# Swapping side chains on a nanobody against a bacterial archease

The target was a bacterial archease domain-containing protein, possibly one domain of a longer chain. The site took in its N-terminal stretch, a helix with the adjoining loop, a later loop and the C-terminus. All structures and outcomes described here were computed, and none was measured in an experiment.

Target sequence: MINENNYFDHDADIGIIGYGKSLEDSFEEAAEATFALMGDLSKVTPKESVSFEFEESDVELAFITWLNLLIAKAQANYLILASFKIKRMNNHWYGEGQGEPWRDEIERGIDVKGATLTMLSVKQTNGQWRSQCVVDV

Starting nanobody: QLQLVESGGGLVQAGGSLRLSCTASGSTLFMGWFRQGPGKEREFVAYIWSSGGSTYYADSVKGRFTISRDNAKNTLYLQMNSLKSEDTAVYYCAAAYFAGGRLKWVWGKGTRVTVSS

Modelled complex:
């Protein structure tokens, strides 16, 4: 569930935050928060997917890689993604986003060009993961 | 459902000024202006955060346009100065808000601005 706590103001750019009981859940919620900026995800019917794998031992860099691969693959395939899954096995990551091609019935929001290293943080506190960064719009 | 009501469009000479208004029926995360010129895709103009007032502008309007908000009235303003023929467009108010655990987008019906040379 996305709410005002998933976003923060950073010098006119938009910060996004994903929360979860697992690292993966926090990455998945952050992806949802990011794509919700670009369109009304409640109108998206997931019928196509993009998938990818990568190697990364640094979880903060993995977070940025995750978001930027989703953004790049969605843009390249003219998709709006609304469902997200990521899995970590040691330093190997398996990512997937599901959505559909853009259509006029899906109201557009603000384009997100990419996730940046600004305010980048992936931390666990009191049994909850928080993954955040500023996105470039 | 949140509703947006725009006003203030019209015909104005190049170099002139115009102020657009948009009233929201409820709370928003942020509000903004977009525009669609003849034969063009809709493009971003400016937005403002509802709680903190931080603003962001497209490069094409920086220094000429000022976005502001009256929180007591839930009203968004766009002051457009030094207008150019390239600014001719339908201007749409847009807002992001939360409903049902989701971020939603709503758009006004638009107000036409025509800049004559």
């Amino acid at each position: 569930m996305i709410n005002e706590n998933n976003y923060f103001d950073h010098d006119a750019d938009i910060g996004i935050i994903g929360y979860g009981k697992s690292l993966e859940d926090s990455f998945e919620e952050a992806a949802e928060a990011t794509f919700a900026l670009m369109g009304d995800l409640s109108k998206v019917t997931p019928k196509e997917s993009v998938s990818f794998e990568f190697e990364e031992s640094d979880v903060e860099l993995a977070f940025i890689t995750w978001l930027n691969l989703l953004i790049a693959k969605a843009q390249a395939n003219y998709l709006i993604l609304a469902s997200f899954k990521i899995k970590r096995m040691n330093n190997h990551w398996y990512g997937e986003g599901q959505g559909e091609p853009w259509r006029d019935e899906i109201e557009r929001g603000i384009d997100v060009k990419g996730a940046t290293l600004t305010m980048l943080s992936v931390k666990q506190t009191n049994g909850q993961w928080r993954s955040q960064c500023v996105v470039d719009v | 459902q949140l509703q947006l009501v725009e006003s203030g469009g019209g015909l104005v000479q190049a170099g002139g000024s115009l102020r657009l208004s948009c009233t929201a029926s409820g709370s928003t995360l942020f509000m903004g202006w977009f525009r669609q010129g003849p034969g063009k895709e809709r493009e971003f103009v400016a937005y403002i955060w509802s709680s903190g007032g931080s603003t962001y502008y497209a490069d094409s309007v920086k220094g000429r346009f000022t976005i502001s908000r009256d929180n007591a009235k839930n009203t968004l303003y766009l002051q457009m100065n030094s207008l150019k023929s390239e600014d001719t467009a339908v201007y749409y108010c847009a807002a992001a808000y939360f409903a049902g655990g989701r971020l939603k987008w709503v758009w006004g019906k638009g107000t036409r601005v025509t800049v004559s040379s």

In the starting model, the nanobody's F30, Y47 and W49 gathered around target I14. Its F98 and G101 met the target's N-terminal stretch, while L103 and W105 lay against target A36 and L37. Each trial altered the working design, meaning the best design so far, and was judged against it.

## Trial 1: L29F+K104H

When L29F+K104H was introduced, the predicted verdict for binding was a large improvement. K104 had only grazed target S42, whereas H104 hydrogen-bonded to target D40 and S42. F29 kept leucine's contact with target Y7 and also reached target E4, and the nanobody's W105 gained a backbone hydrogen bond to target D40. Both the polar ring and the broader aromatic surface may have helped, but their shares were not separated. The pair entered the working design.

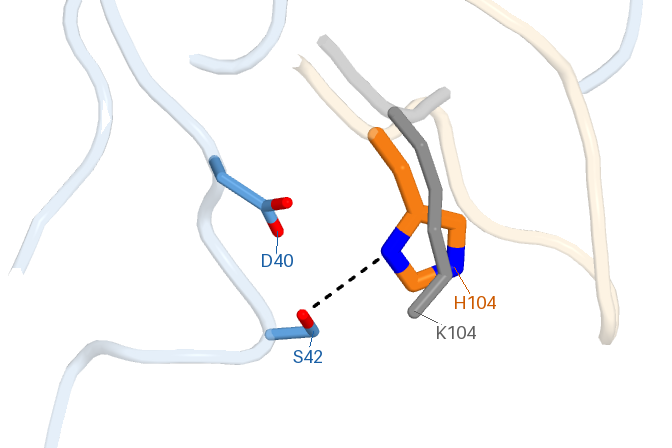
K104H beside target D40 and S42, with the old side chain gray, the new one orange and target residues blue. Only one of the repeated predictions is pictured each time, with dashes for its possible hydrogen bonds; a bond that most other predictions lack is treated as absent in the text.

## Trial 2: Y56H+F98L

Predicted affinity after Y56H+F98L stood far below that of the working design. Y56 had touched target A12 and V137 and hydrogen-bonded to the latter's backbone, but histidine kept only the A12 contact. F98 had covered target I2, N3, E4 and Y7, while leucine missed I2 and Y7. Both smaller side chains seemed to lack the reach of the originals.

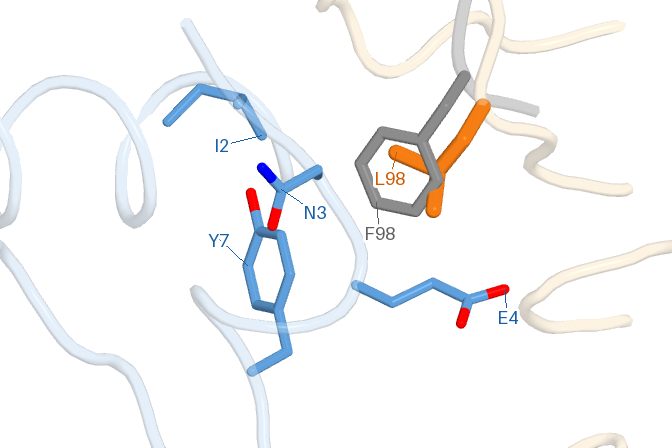
F98L beside target I2, N3, E4 and Y7.

## Trial 3: L103H+W105N

L103H+W105N appeared highly detrimental to modelled binding, and the nanobody could not be placed reliably. L103 had rested on target A36. W105 had spanned target L37, G39, D40 and R108 through I110, and hydrogen-bonded to the backbone of target A36. Polar replacements probably suited this surface poorly, though either could have been responsible.

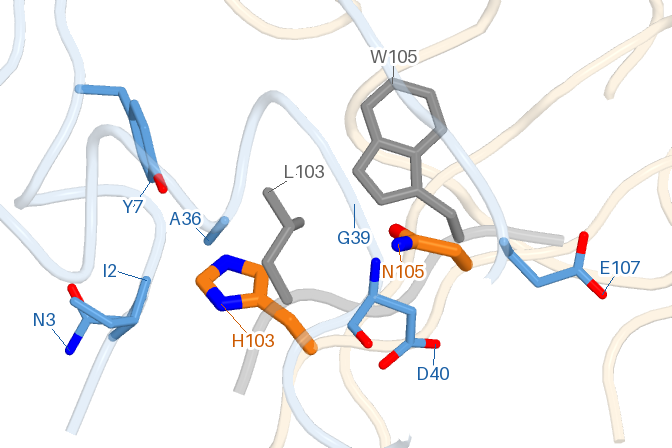
L103H+W105N laid onto the earlier design's pose, near target Y7, A36, G39 and D40.

## Trial 4: L103T

Where L103T was made, predicted affinity dropped steeply, and no dependable binding arrangement emerged. Leucine's modest contact with target A36 did not readily explain so large a loss. Threonine is shorter, more polar and branched closer to the backbone, so it may have filled the space poorly or disturbed the nanobody's loop.

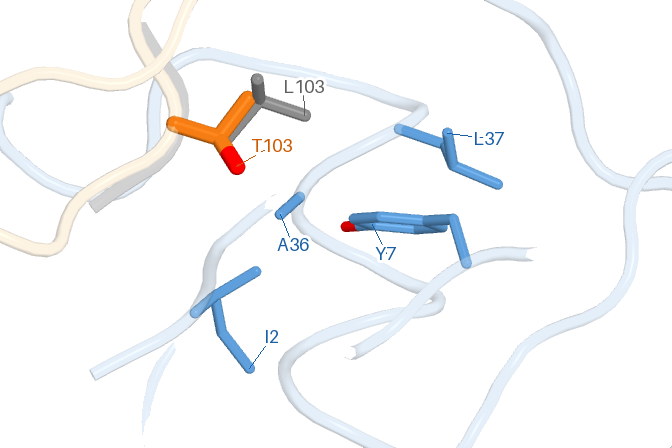
L103T among target I2, Y7, A36 and L37.

## Trial 5: T55V+L103V

With T55V+L103V in place, computed binding fell sharply and the nanobody's position became uncertain. T55 had only skimmed target A12 and D11, while L103 had sat against target A36. Valine shares threonine's branching but is nonpolar, which hinted that position 103 needed leucine's shape as well as its hydrophobicity. The accompanying T55V left that inference open.

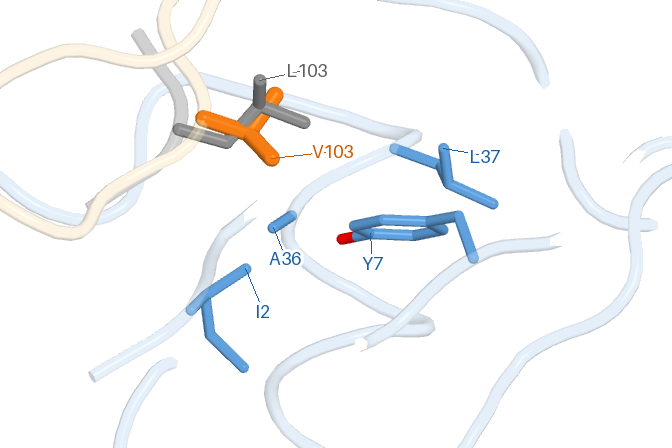
L103V among target I2, Y7, A36 and L37.

## Trial 6: T55H+H104L

Once T55H+H104L was introduced, the predicted verdict was a large impairment. Position 55 stayed at the fringe, near target A12. Leucine's side chain cannot hydrogen-bond, and position 104 lost its bonds to target D40 and S42. The nanobody's W105 and Y56 also lost hydrogen bonds to target D40 and V137, respectively. These polar losses offered a plausible explanation without clearing T55H.

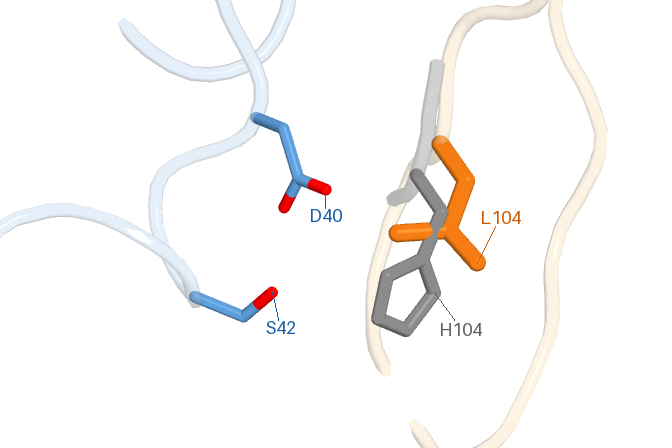
H104L next to target D40 and S42.

## Trial 7: R102S

Computed affinity after R102S stood about level with that of the working design. Arginine had leaned on target S42, whereas serine made only glancing contact with target I2 and S42. A few contacts shifted elsewhere, but neither arginine's length nor its charge seemed essential. The working design kept R102.

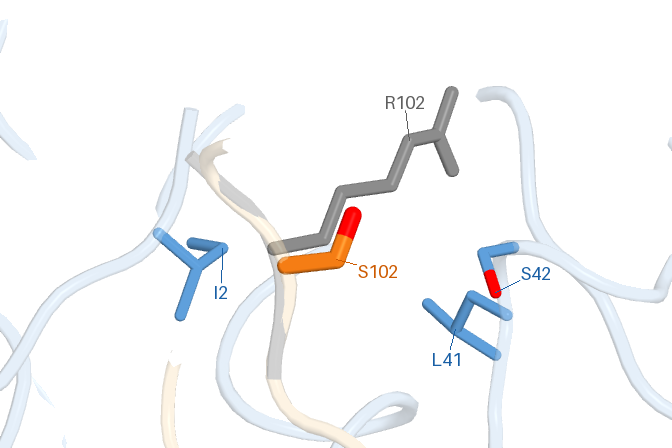
R102S near target I2, L41 and S42.

## Trial 8: Y47R

Y47R appeared beneficial to predicted binding. Tyrosine had lain against target I14 and I110. Arginine instead hydrogen-bonded to the backbone of target A12 and reached target V137. Its neighbors rearranged: the nanobody's F30 and W49 picked up target I110, F30 left target I14 and L37, and F29 traded target E4 for I14.

A long, positive side chain may have suited the acidic surroundings of target A12, although the repacking could also have contributed. Y47R was carried forward with L29F and K104H.

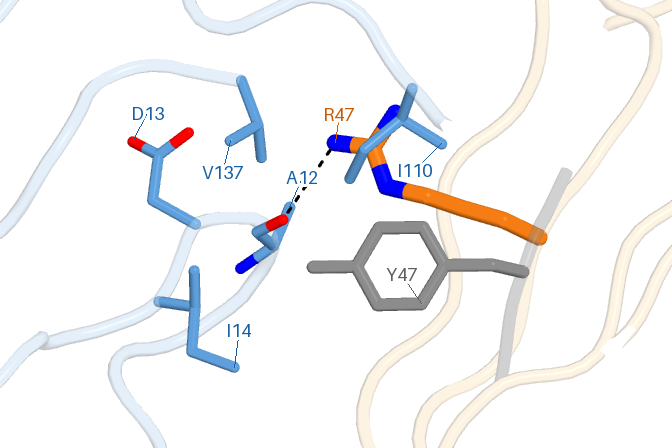
Y47R among target A12, D13, I14, I110 and V137.

## Trial 9: F98V+G101Y

Where F98V+G101Y was made, expected affinity plunged, leaving no trustworthy model of the complex. F98 had covered target I2, N3, E4 and Y7, and G101 had paired backbone to backbone with target I2. One swap removed an aromatic surface and the other added bulk, so either could have upset the hold on the target's N-terminus.

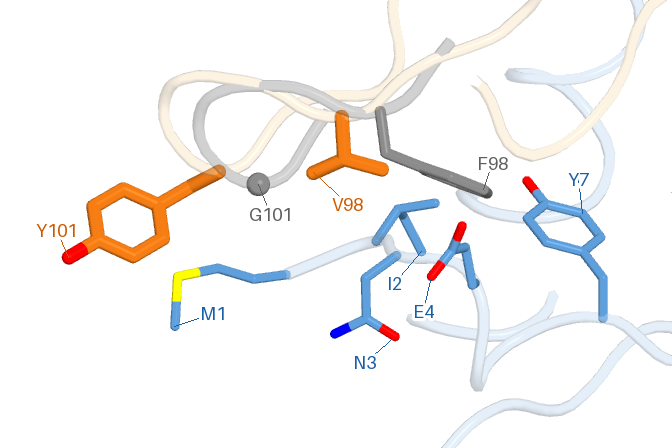
F98V+G101Y along target M1, I2, N3, E4 and Y7.

## Trial 10: F29L+R47Y

With F29L+R47Y in place, modelled binding fell. Both swaps restored starting residues. L29 kept target Y7 but lost target I14, while Y47 exchanged target V137 for I14 and I110. Tyrosine here also hydrogen-bonded to the backbone of target A12, so that bond alone seemed unlikely to explain arginine's advantage. Elsewhere, the nanobody's S51 lost its hydrogen bond to target D9.

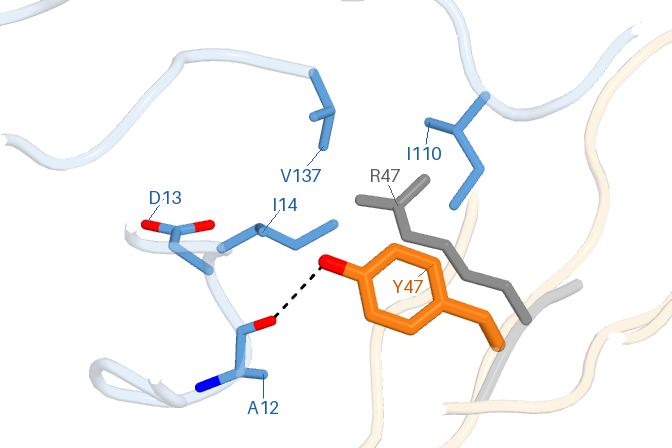
R47Y among target A12, D13, I14, I110 and V137.

## Trial 11: R47S+G101Y

When R47S+G101Y was introduced, the computed verdict for binding was a severe impairment, with no reliable placement on the target. Serine was probably too short to reproduce arginine's contacts with target A12 and V137. Tyrosine again replaced the glycine paired with target I2, making G101Y a recurring suspect, though it had not been tested alone.

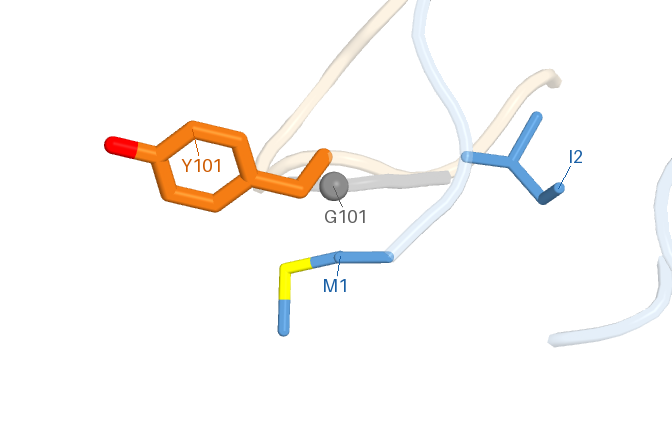
G101Y beside target M1 and I2.

## Trial 12: G101M

Predicted affinity after G101M stood far below that of the working design. Methionine preserved the backbone hydrogen bond with target I2 and even added contact with target M1, so the local contacts did not explain the loss. Farther away, packing shifted and the nanobody's S51 lost its bond to target D9. Glycine permits backbone angles that other residues resist, and the loop may have depended on that freedom.

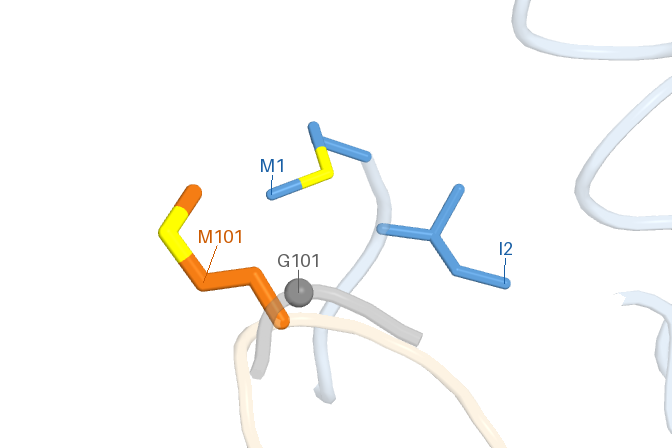
G101M beside target M1 and I2.

## Trial 13: R47Y+H104Q

R47Y+H104Q appeared strongly detrimental to predicted binding, and the complex could not be modelled with confidence. R47 had engaged target A12 and V137, while H104 had both touched and hydrogen-bonded to target D40. R47Y alone would simply have restored the design from trial 1, so the lost placement pointed to H104Q. Glutamine can hydrogen-bond, but perhaps could not match histidine's compact ring.

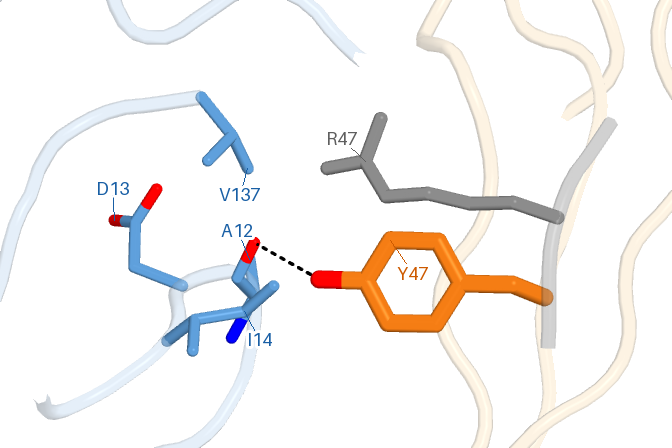
R47Y near target A12, D13, I14 and V137.

## Trial 14: S54I

Where S54I was made, the nanobody's computed affinity declined. Serine had hydrogen-bonded to the backbone of target D11. Isoleucine gave up that bond and pressed against target D9 and D11. Covering acidic residues with a nonpolar side chain was probably a poor exchange, because it can displace water without supplying a polar partner.

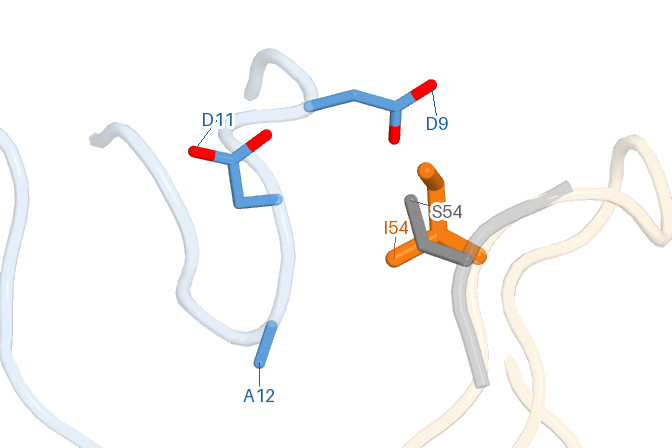
S54I against target D9, D11 and A12.

## Trial 15: W49R+W105F

With W49R+W105F in place, predicted binding fell heavily and no convincing arrangement remained. W49 had occupied the hydrophobic patch of target I14, L37 and I110, an unlikely home for arginine's charge. Phenylalanine kept position 105 aromatic but lacked tryptophan's breadth and its ring NH, the likely donor to the backbone of target A36. Either change could have been costly.

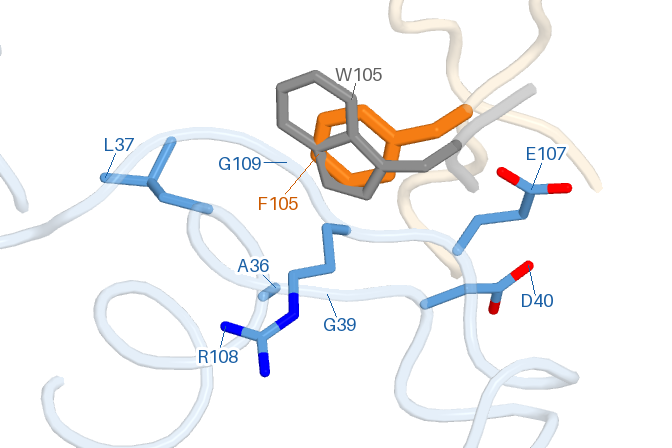
W105F between target A36, L37, G39 and D40 and the target's E107 to G109 loop.

## Trial 16: W105K

Once W105K was introduced, the modelled verdict for binding was a large impairment, and the nanobody's placement was unresolved. Tryptophan had bridged the target's A36 to D40 segment and its loop at R108 and G109. This lone swap suggested that a slender, charged chain could not replace the broad ring, even with acidic target residues nearby.

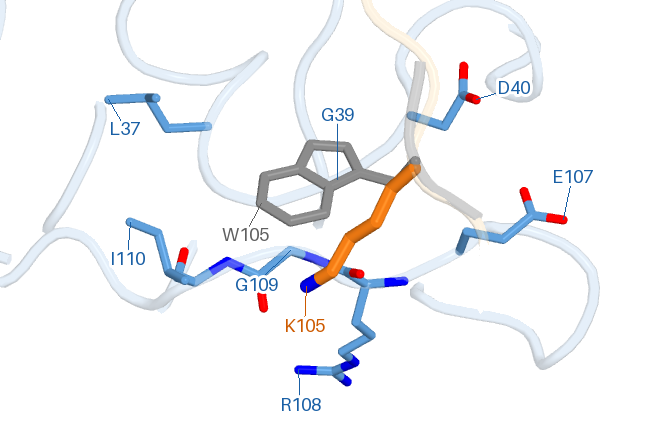
W105K laid onto the earlier design's pose, near target L37, D40, R108 and G109.

## Trial 17: S54H+R102M

Expected affinity after S54H+R102M stood far below that of the working design. H54 hydrogen-bonded to target D9 in place of serine's bond to the backbone of target D11, and the nanobody's S51 lost its own bond to D9. M102 kept arginine's contact with target S42 and added target L41. Histidine may have crowded the polar contacts, but the swaps were not separated, and the contacts did not clearly explain the size of the loss.

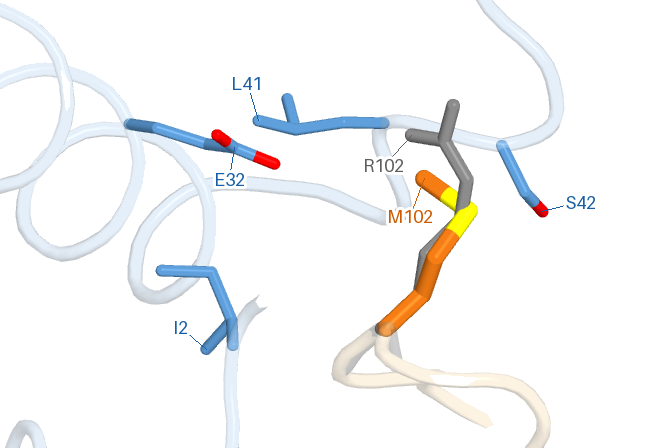
R102M near target I2, E32, L41 and S42.

## The final design

The best design carried L29F+Y47R+K104H, from trials 1 and 8. It was predicted to bind far better than the starting nanobody, with a confidently modelled interface.

Final sequence: QLQLVESGGGLVQAGGSLRLSCTASGSTFFMGWFRQGPGKEREFVARIWSSGGSTYYADSVKGRFTISRDNAKNTLYLQMNSLKSEDTAVYYCAAAYFAGGRLHWVWGKGTRVTVSS

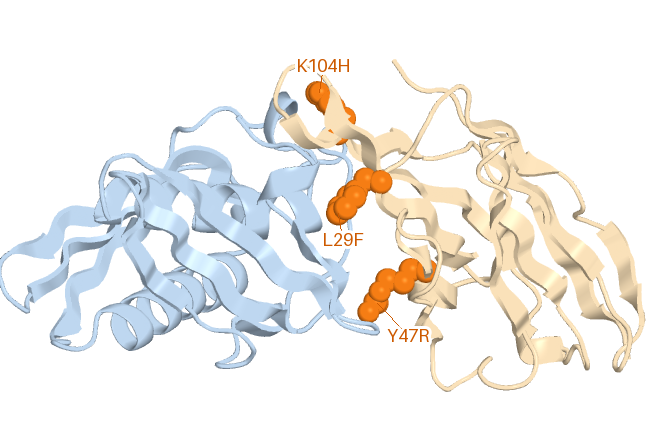
The whole final complex, with the target pale blue, the nanobody pale orange and the side chains from L29F+Y47R+K104H as orange spheres.

## What this target wants from a binder

The predictions favored an interface built on large nonpolar side chains. On the nanobody, W105 bridged the target's helix and later loop, L103 lay on target A36 and L37, and F98 covered the target's N-terminal stretch. F29, F30 and W49 shared the surface formed by target Y7, I14, L37 and I110. Lone swaps supported tryptophan at 105, leucine at 103 and glycine at 101, whereas positions 29, 49 and 98 were changed only in pairs and F30 was never varied.

Around that core, the predictions favored polar side chains matched to their partners: histidine at 104 facing target D40, arginine at 47 reaching target A12 and V137, and a small serine at 54 beside the backbone of target D11. Nanobody position 102 accepted either arginine or serine.

The changes to avoid, by these predictions, were shrinking or adding polarity to the nanobody's core residues, adding bulk at 54 or 101, and replacing the histidine at 104.